Side-chain replacements in a nanobody against a Parachela globin

The target is a globin domain-containing protein from Parachela.

Target sequence: MGSKPSKSSSKSKEKNNTKSTADTNNQLPQQAAPAIDPRFPLTARDKFSLVKSWKTFSRNLESAGKEMLLKLFIEHPDMKDLFPKFKAKTPDQLRNDESFEEAALAHITPYDQAVQDSDNVDILLTNLKRVGRQHKTVPGFQESYFERMEKCLVFALQTTLADAYTENMERIYKIWISWTTEKIREGFRE

Starting nanobody, numbered sequentially rather than by an antibody scheme: QVQLVETGGGLVQAGGSLRLSCVASGGTFIIIKMGWFRQAPGKERDFVAGIIWANGKTYYQDSVKGRFTISRDNAKNTVYLQMNSLKPEDTAVYYCKAGLFIIGDELEPEQVWGRGTLVTVSS

Backbone model:
């Protein structure tokens, strides 16, 4: 019984093109949310949950990025050697290091941009593949290292969201992160 | 190859306002952070204000909070510093600083400084 006039959400008044043809009853039509691009790995409902949860997570993006990159260095000390400026510094020194914050921001920003671009999959794919291509020039970098970063992002999400990192959000994030990582890896292979 | 160019410095009376601009150009890069530092004669270079490029989050030294506003124009690779209620102790050379990736470089950002622009606040 969905007869409540959810009128506020059923009338698109934006200047953007609408997909619906105005050919039905003058009643409030059942305007579905715009169709999700079939290349995107989530349903419209799960994408909405992702965007909302990510907004909370990214309130302090620099801290989120630092937690991700520190986790990477702790779990994979050999990855730290890919960062000449950081390899001789302790975790406490890194937490207060401006260059480390900038590196952390740079490494989490592609995921943040990917959430922002979730309604434009052409741009999303272009940007994710570019991230992958950019790593081809890093001496000693291997494609499998992208999975290491993926796990560190999951850790940062768990730590920052705490109780809001529910079983349902974990399912959504793991699908999205795995897909995102594969697109980065596709760019790396190109 | 990447350069930062500051403009907008000058002489102003106490209580006045100035707006500084800094444009990043030269090459292909991704801006991570930009900010302003200042150096008074005989003193070390001190942080004034900064902005995280991705989300626009701003930071200020306590002594300028409420008087100075940092902002950015993504399309122009430009950061601004609006300085209001200027005081003689704000007299300094103001430097723009950017943390950025130069496309094709390593996993670490590069730090780039501008040449500075002089701000003089007379009493």
């Amino acid at each position: 019984m969905g007869s409540k006039p959810s009128k506020s959400s059923s009338k698109s008044k934006e200047k953007n093109n609408t997909k619906s043809t105005a050919d039905t009853n003058n009643q409030l039509p059942q305007q579905a949310a715009p169709a999700i691009d079939p290349r995107f790995p989530l349903t419209a409902r799960d994408k909405f949950s992702l965007v909302k949860s990510w907004k909370t997570f990214s309130r302090n993006l620099e801290s989120a990025g630092k937690e991700m990159l520190l986790k990477l260095f702790i779990e994979h000390p050999d990855m730290k050697d890919l960062f000449p400026k950081f390899k001789a510094k302790t975790p406490d020194q890194l937490r207060n290091d401006e260059s480390f914050e900038e590196a952390a921001l740079a490494h989490i920003t592609p995921y943040d941009q990917a959430v922002q671009d979730s309604d434009n999959v052409d741009i999303l794919l272009t940007n994710l593949k570019r991230v992958g291509r950019q790593h081809k020039t890093v001496p000693g970098f291997q494609e499998s290292y992208f999975e290491r970063m993926e796990k560190c992002l999951v850790f940062a999400l768990q730590t920052t969201l705490a109780d809001a990192y529910t079983e349902n959000m974990e399912r959504i994030y793991k699908i999205w992160i795995s897909w995102t990582t594969e697109k980065i890896r596709e760019g790396f292979r190109e | 190859q990447v350069q930062l160019v500051e403009t907008g410095g000058g002489l102003v009376q106490a209580g006045g306002s100035l707006r500084l601009s800094c444009v990043a150009s030269g090459g292909t890069f991704i801006i991570i952070k930009m900010g302003w530092f200042r150096q008074a004669p005989g003193k070390e270079r001190d942080f004034v204000a900064g902005i995280i490029w991705a989300n626009g989050k701003t930071y200020y030294q306590d002594s300028v909070k409420g008087r100075f506003t940092i902002s950015r124009d993504n399309a122009k690779n430009t950061v601004y510093l609006q300085m209001n209620s200027l005081k003689p102790e704000d007299t300094a050379v103001y430097y723009c600083k950017a943390g950025l990736f130069i496309i094709g470089d390593e996993l670490e950002p590069e730090q780039v400084w501008g040449r500075g622009t002089l701000v003089t606040v007379s009493s």

All structures and outcomes here are computed predictions, untested by experiment.

What does I52R, in CDR2, do to the starting design, our first baseline?

Prediction: It is expected to weaken binding. Binder Ile52 rests against target Glu62 and Leu105. Arginine could in principle pair with the glutamate, but this mutant cannot be placed reliably on the target, so the cause is unclear.

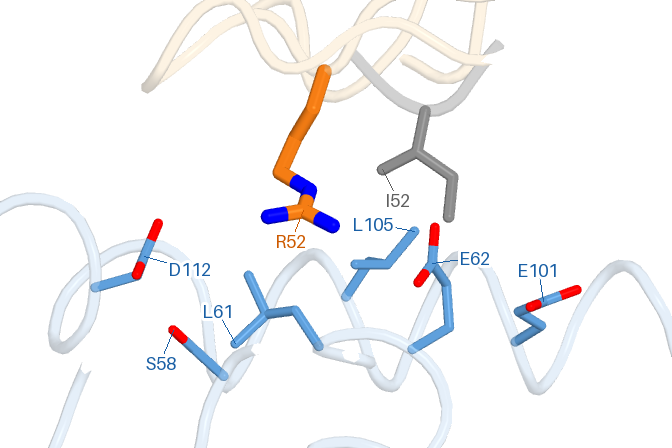
I52R near target Glu62 and Leu105, with the old side chain gray, the new one orange and target residues blue. Each close-up shows one of several predicted models, with close polar atoms joined by dashes; only those that persist from model to model count as bonds in the text.

How does I32L+I52M+F101Y compare with the baseline?

Prediction: A weaker binder is expected. In the baseline, Ile32 touches target Glu102, Leu105 and Ala106, Ile52 also meets Leu105, and Phe101 meets Ala106. Reshaping all three may disturb their fit to this helix, but the mutant's pose is uncertain and no replacement can be singled out.

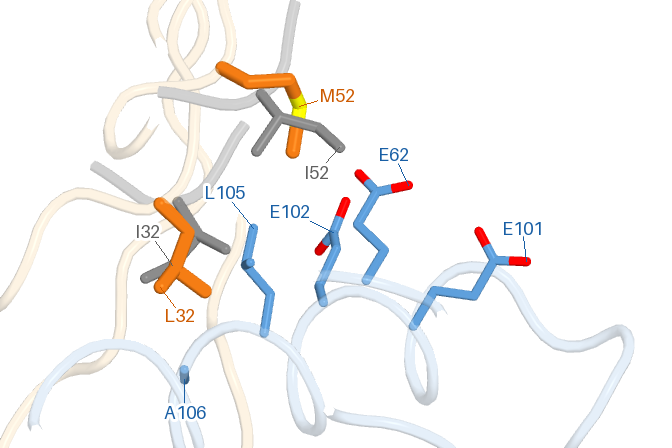
I32L and I52M with target Glu62, Glu102, Leu105 and Ala106.

What follows from K57L+Y59L in CDR2?

Prediction: The pair is predicted to weaken binding. Binder Lys57 forms a salt bridge with target Glu62 and a hydrogen bond with Asn60, while binder Tyr59 hydrogen-bonds to Glu62. Leucine side chains can do neither, a plausible cause, although no dependable pose emerges.

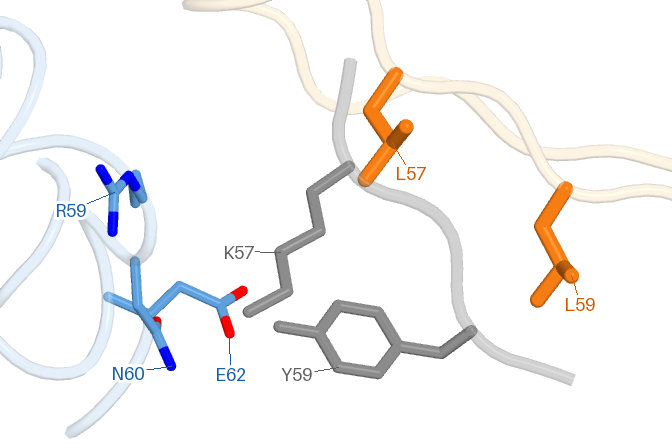
K57L+Y59L beside target Arg59, Asn60 and Glu62.

How does P109H, in CDR3, fare?

Prediction: This mutant is expected to be a weaker binder. Binder Pro109 lies against target Glu102 and Ala103, and its backbone hydrogen-bonds to Lys85. Histidine may be too bulky here, though its contacts cannot be established.

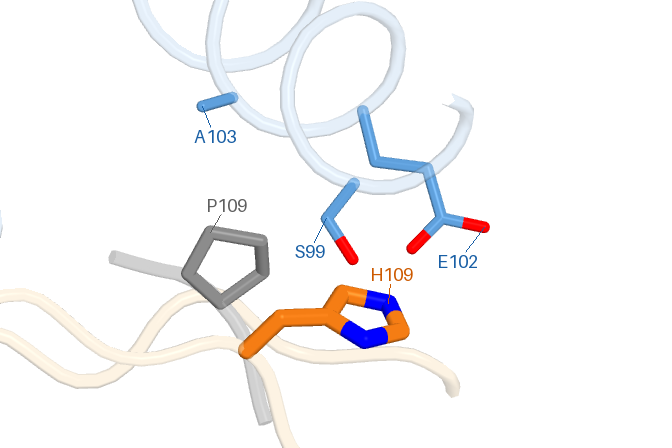
P109H with target Ser99, Glu102 and Ala103.

What is the effect of I32L+G99R?

Prediction: Binding is predicted to weaken greatly. Binder Ile32 sits on the target helix carrying Glu102, which binder Gly99 only grazes. A long arginine might crowd this spot, but the pose is unresolved and the leucine could also be responsible.

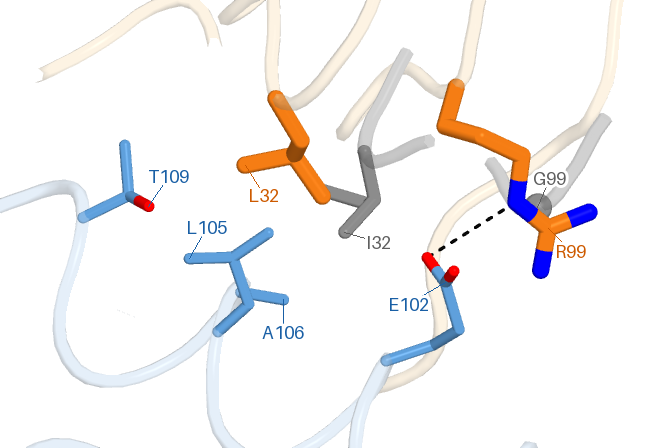
I32L+G99R with target Glu102, Leu105 and Ala106.

How does P109V fare?

Prediction: It is expected to strengthen binding greatly, and becomes the baseline. Binder Val109 keeps the contact with target Glu102 but gives up Ala103 and the hydrogen bond to Lys85, while binder Glu108 stops packing against target Pro84. These losses do not explain the gain. Perhaps valine relaxes proline's constraint on the loop while staying compact.

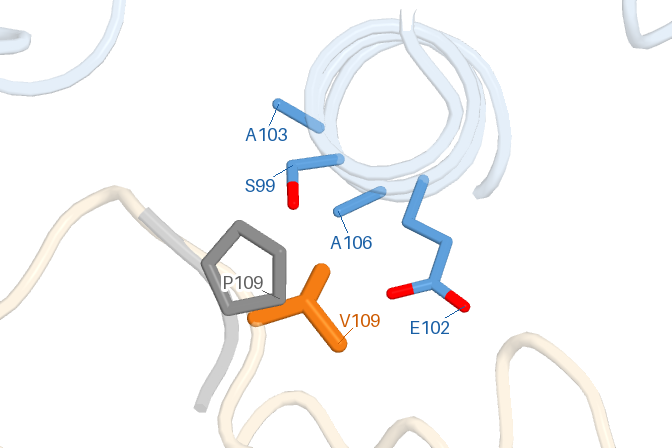
P109V with target Ser99, Glu102, Ala103 and Ala106.

With Val109 in place, what does I30R in CDR1 do?

Prediction: A much weaker binder is expected. Binder Ile30 only brushes target Thr109, whereas arginine hydrogen-bonds to the backbone of Ala106. The nanobody shifts, its Lys33 trading target Glu101 for Glu102, its Ile52 leaving Glu62 and its Lys57 losing Asn60. The new bond apparently does not repay the rearrangement.

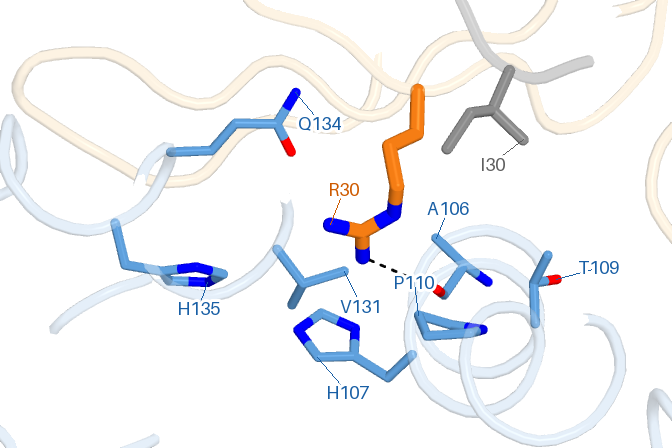
I30R among target Ala106, Thr109, Pro110 and Gln134.

What happens with Y59R+L107N?

Prediction: Together they are predicted to weaken binding. Binder position 59 loses its hydrogen bond to target Glu62 and finds no lasting partner. In CDR3, Leu107 contacts target Leu82, Phe83 and Val138; asparagine retains Phe83 and bonds to the Leu82 backbone as the pose shifts. That greasy patch probably prefers leucine, but either replacement could carry the cost.

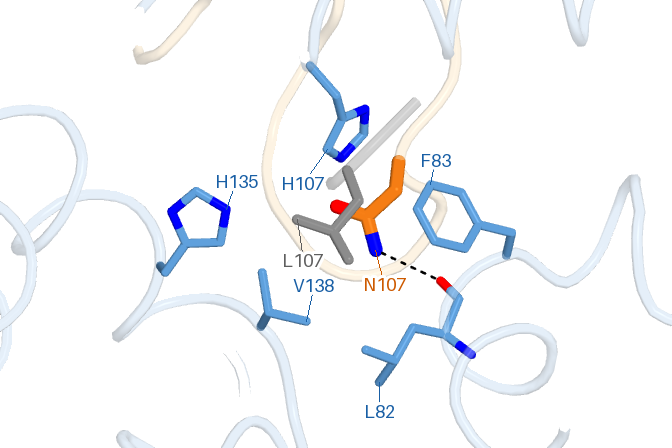
L107N with target Leu82, Phe83 and Val138.

What comes of T28N+I52R+D105P, one replacement in each CDR?

Prediction: This mutant is expected to be a stronger binder, and all three replacements are carried forward. Binder Asn28 touches target Gln134 and hydrogen-bonds to Thr137, where threonine had no stable contact. Binder Arg52 keeps isoleucine's contacts and adds a salt bridge to target Glu62. Binder Pro105 settles against target Pro139, which aspartate only skimmed.

The pose also moves, bringing binder Ile30 onto target Ala106 and Thr109 and switching binder Lys33 from Glu101 to Glu102. I52R alone was unfavorable in the starting design, so either its effect depends on context or its companions outweigh it.

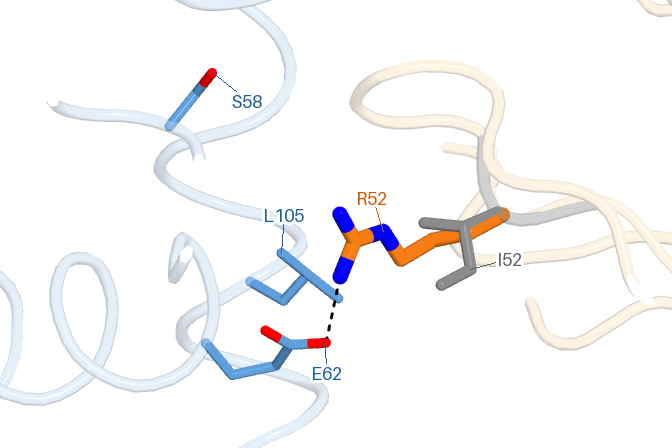
I52R with target Ser58, Glu62 and Leu105, the old binder laid onto the new pose.

Does N55Q, in CDR2, alter the result?

Prediction: Binding is predicted to be about unchanged, and the baseline keeps Asn55. Both amides touch target Leu61 and hydrogen-bond to the Ser58 backbone. Glutamine adds a bond to the Ser58 side chain but loses the binder's backbone bond to target Asp112, seemingly an even trade.

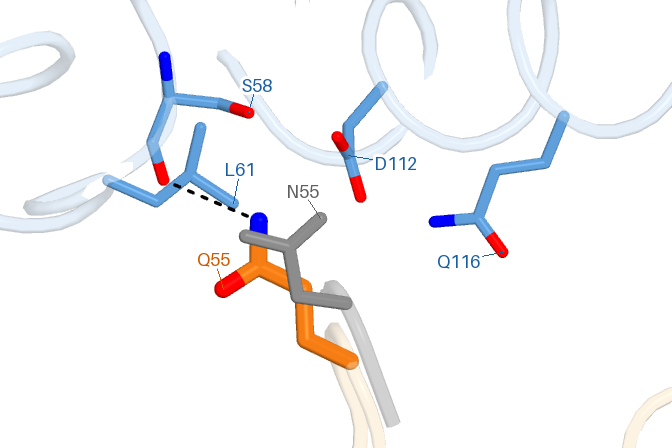
N55Q with target Ser58, Leu61 and Asp112.

How does I30L+N55L+E106W compare?

Prediction: The combination is expected to weaken binding. Binder Leu30 loosens isoleucine's packing against target Ala106, Thr109 and Pro110, and binder Leu55 touches target Ser58 without the former hydrogen bond. Binder Trp106 reaches target Leu82 and Pro84, where glutamate made little contact, but its neighbors let go of target Pro139 and Val138. The losses may together outweigh the added packing.

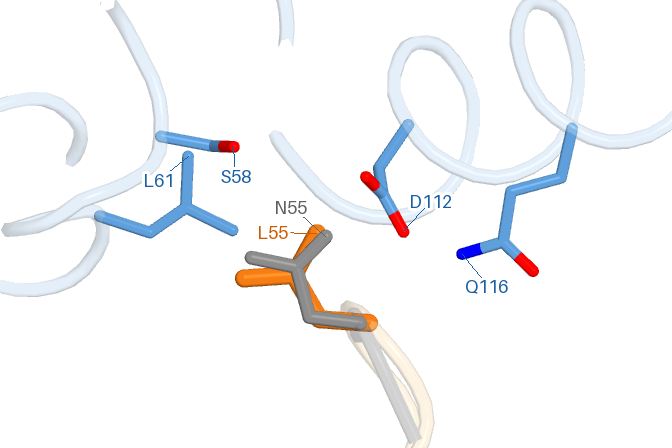
N55L with target Ser58, Leu61 and Asp112.

What does V109L do?

Prediction: It is predicted to weaken binding sharply. Leucine keeps target Glu102 and also reaches Ser99, while binder Glu106 gains target Pro84 and binder Leu107 loses target Val138. The longer side chain may displace the loop, so extra contacts need not mean a better fit.

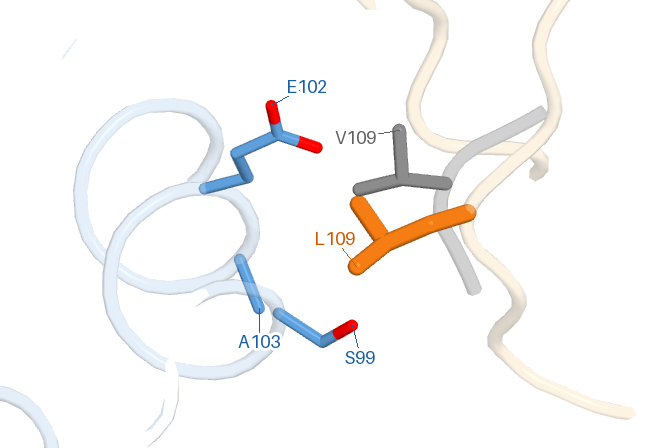
V109L with target Ser99, Glu102 and Ala103.

What results from F29S+P105W?

Prediction: A far weaker binder is expected. Binder Phe29 has only glancing contact with target Gln134, while binder Pro105 leans on target Pro139. Either replacement could alter the shape of its loop, but without a trustworthy pose the contacts offer no answer.

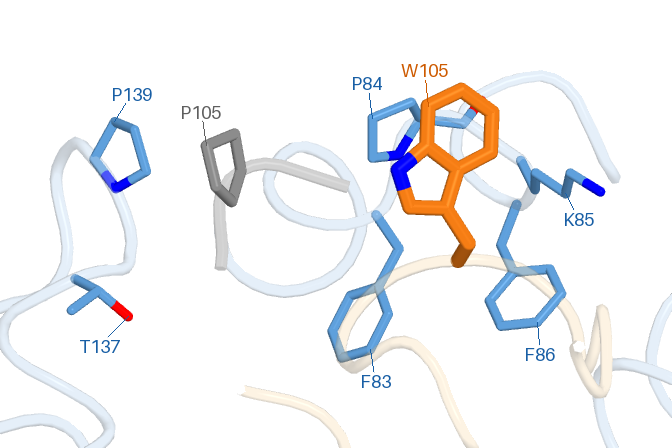
P105W near target Pro84, Thr137 and Pro139, the mutant laid onto the earlier design's pose.

How does the baseline respond to P105A+L107S?

Prediction: Binding is expected to weaken greatly. Binder Ala105 still meets target Pro139, but Ser107 gives up leucine's packing against target Leu82, Phe83 and Val138. Binder Ile103 also loses its backbone hydrogen bond to target Thr137. This again suggests that position 107 needs hydrophobic bulk, though it is never changed alone.

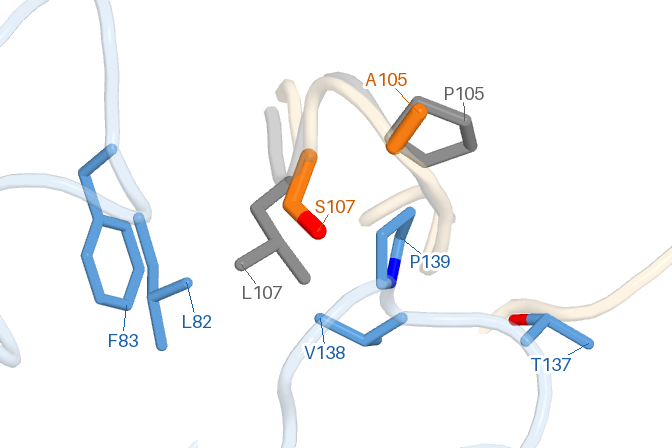
P105A+L107S with target Leu82, Phe83, Val138 and Pro139.

What is the effect of F101H in CDR3?

Prediction: This mutant is expected to be a much weaker binder. Binder Phe101 nestles among target Phe83, Ala103, Ala106 and His107; histidine keeps only Ala106 and His107. The nanobody shifts, and its Asn55 loses hydrogen bonds to target Ser58 and Asp112. The smaller, more polar ring probably anchors poorly in this largely nonpolar site.

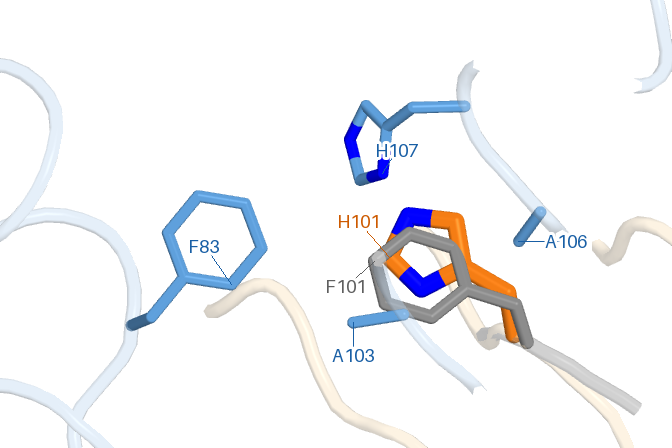
F101H with target Phe83, Ala103, Ala106 and His107.

What happens with I32V+G99T?

Prediction: The pair is predicted to strengthen binding and is kept. Binder Val32 retains target Glu102 and Ala106 and adds Leu105, while binder Thr99 meets Glu102 where glycine had no steady contact. Binder Arg52, Asn55 and Glu106 gain packing against target Leu61, Ser58 and Pro84, respectively. Compact, branched side chains may suit this helix, though their separate contributions are unknown.

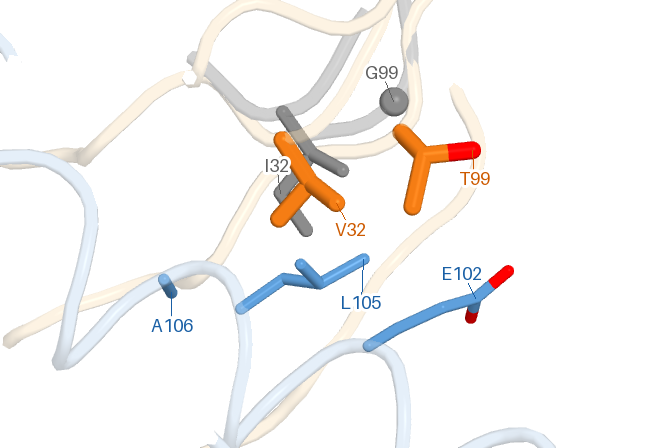
I32V+G99T with target Glu102, Leu105 and Ala106.

The best design overall is T28N+I32V+I52R+G99T+D105P+P109V, expected to be a much stronger binder than the start, with a confidently modelled interface.

Final sequence: QVQLVETGGGLVQAGGSLRLSCVASGGNFIIVKMGWFRQAPGKERDFVAGIRWANGKTYYQDSVKGRFTISRDNAKNTVYLQMNSLKPEDTAVYYCKATLFIIGPELEVEQVWGRGTLVTVSS

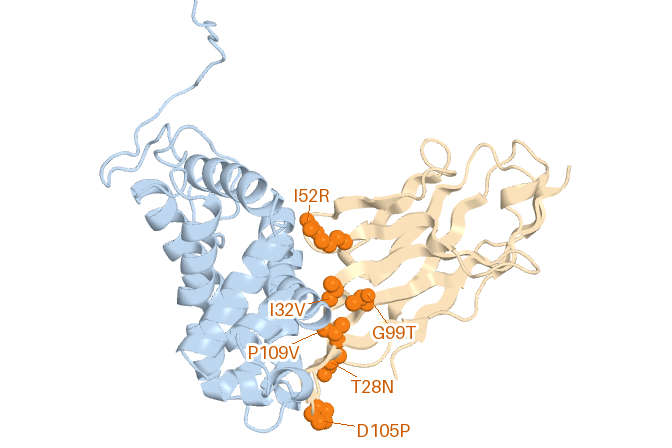
The final complex, with the target pale blue, the binder pale orange and side chains that differ from the start as orange spheres.

The predictions favor a hydrophobic center on the binder: Phe101 against target Phe83, Ala103, Ala106 and His107, and Leu107 against target Leu82 and Phe83. Along the target helix from Glu102 to Thr109, they favor the binder's beta-branched Ile30, Val32, Thr99 and Val109. Single replacements support the choices at 30, 101 and 109 most directly.

Around that center, the favored binder pairs Lys33 and Arg52 with target Glu102 and Glu62, respectively, offers an amide at 55 to target Ser58, and sets Asn28 and Pro105 against target Gln134 and Pro139. The predictions argue against arginine at binder position 30, histidine at 101, and leucine or histidine at 109. Less directly, from combined replacements, they discourage polar residues at 107, arginine at 99, tryptophan at 105 and leucines at 57 and 59.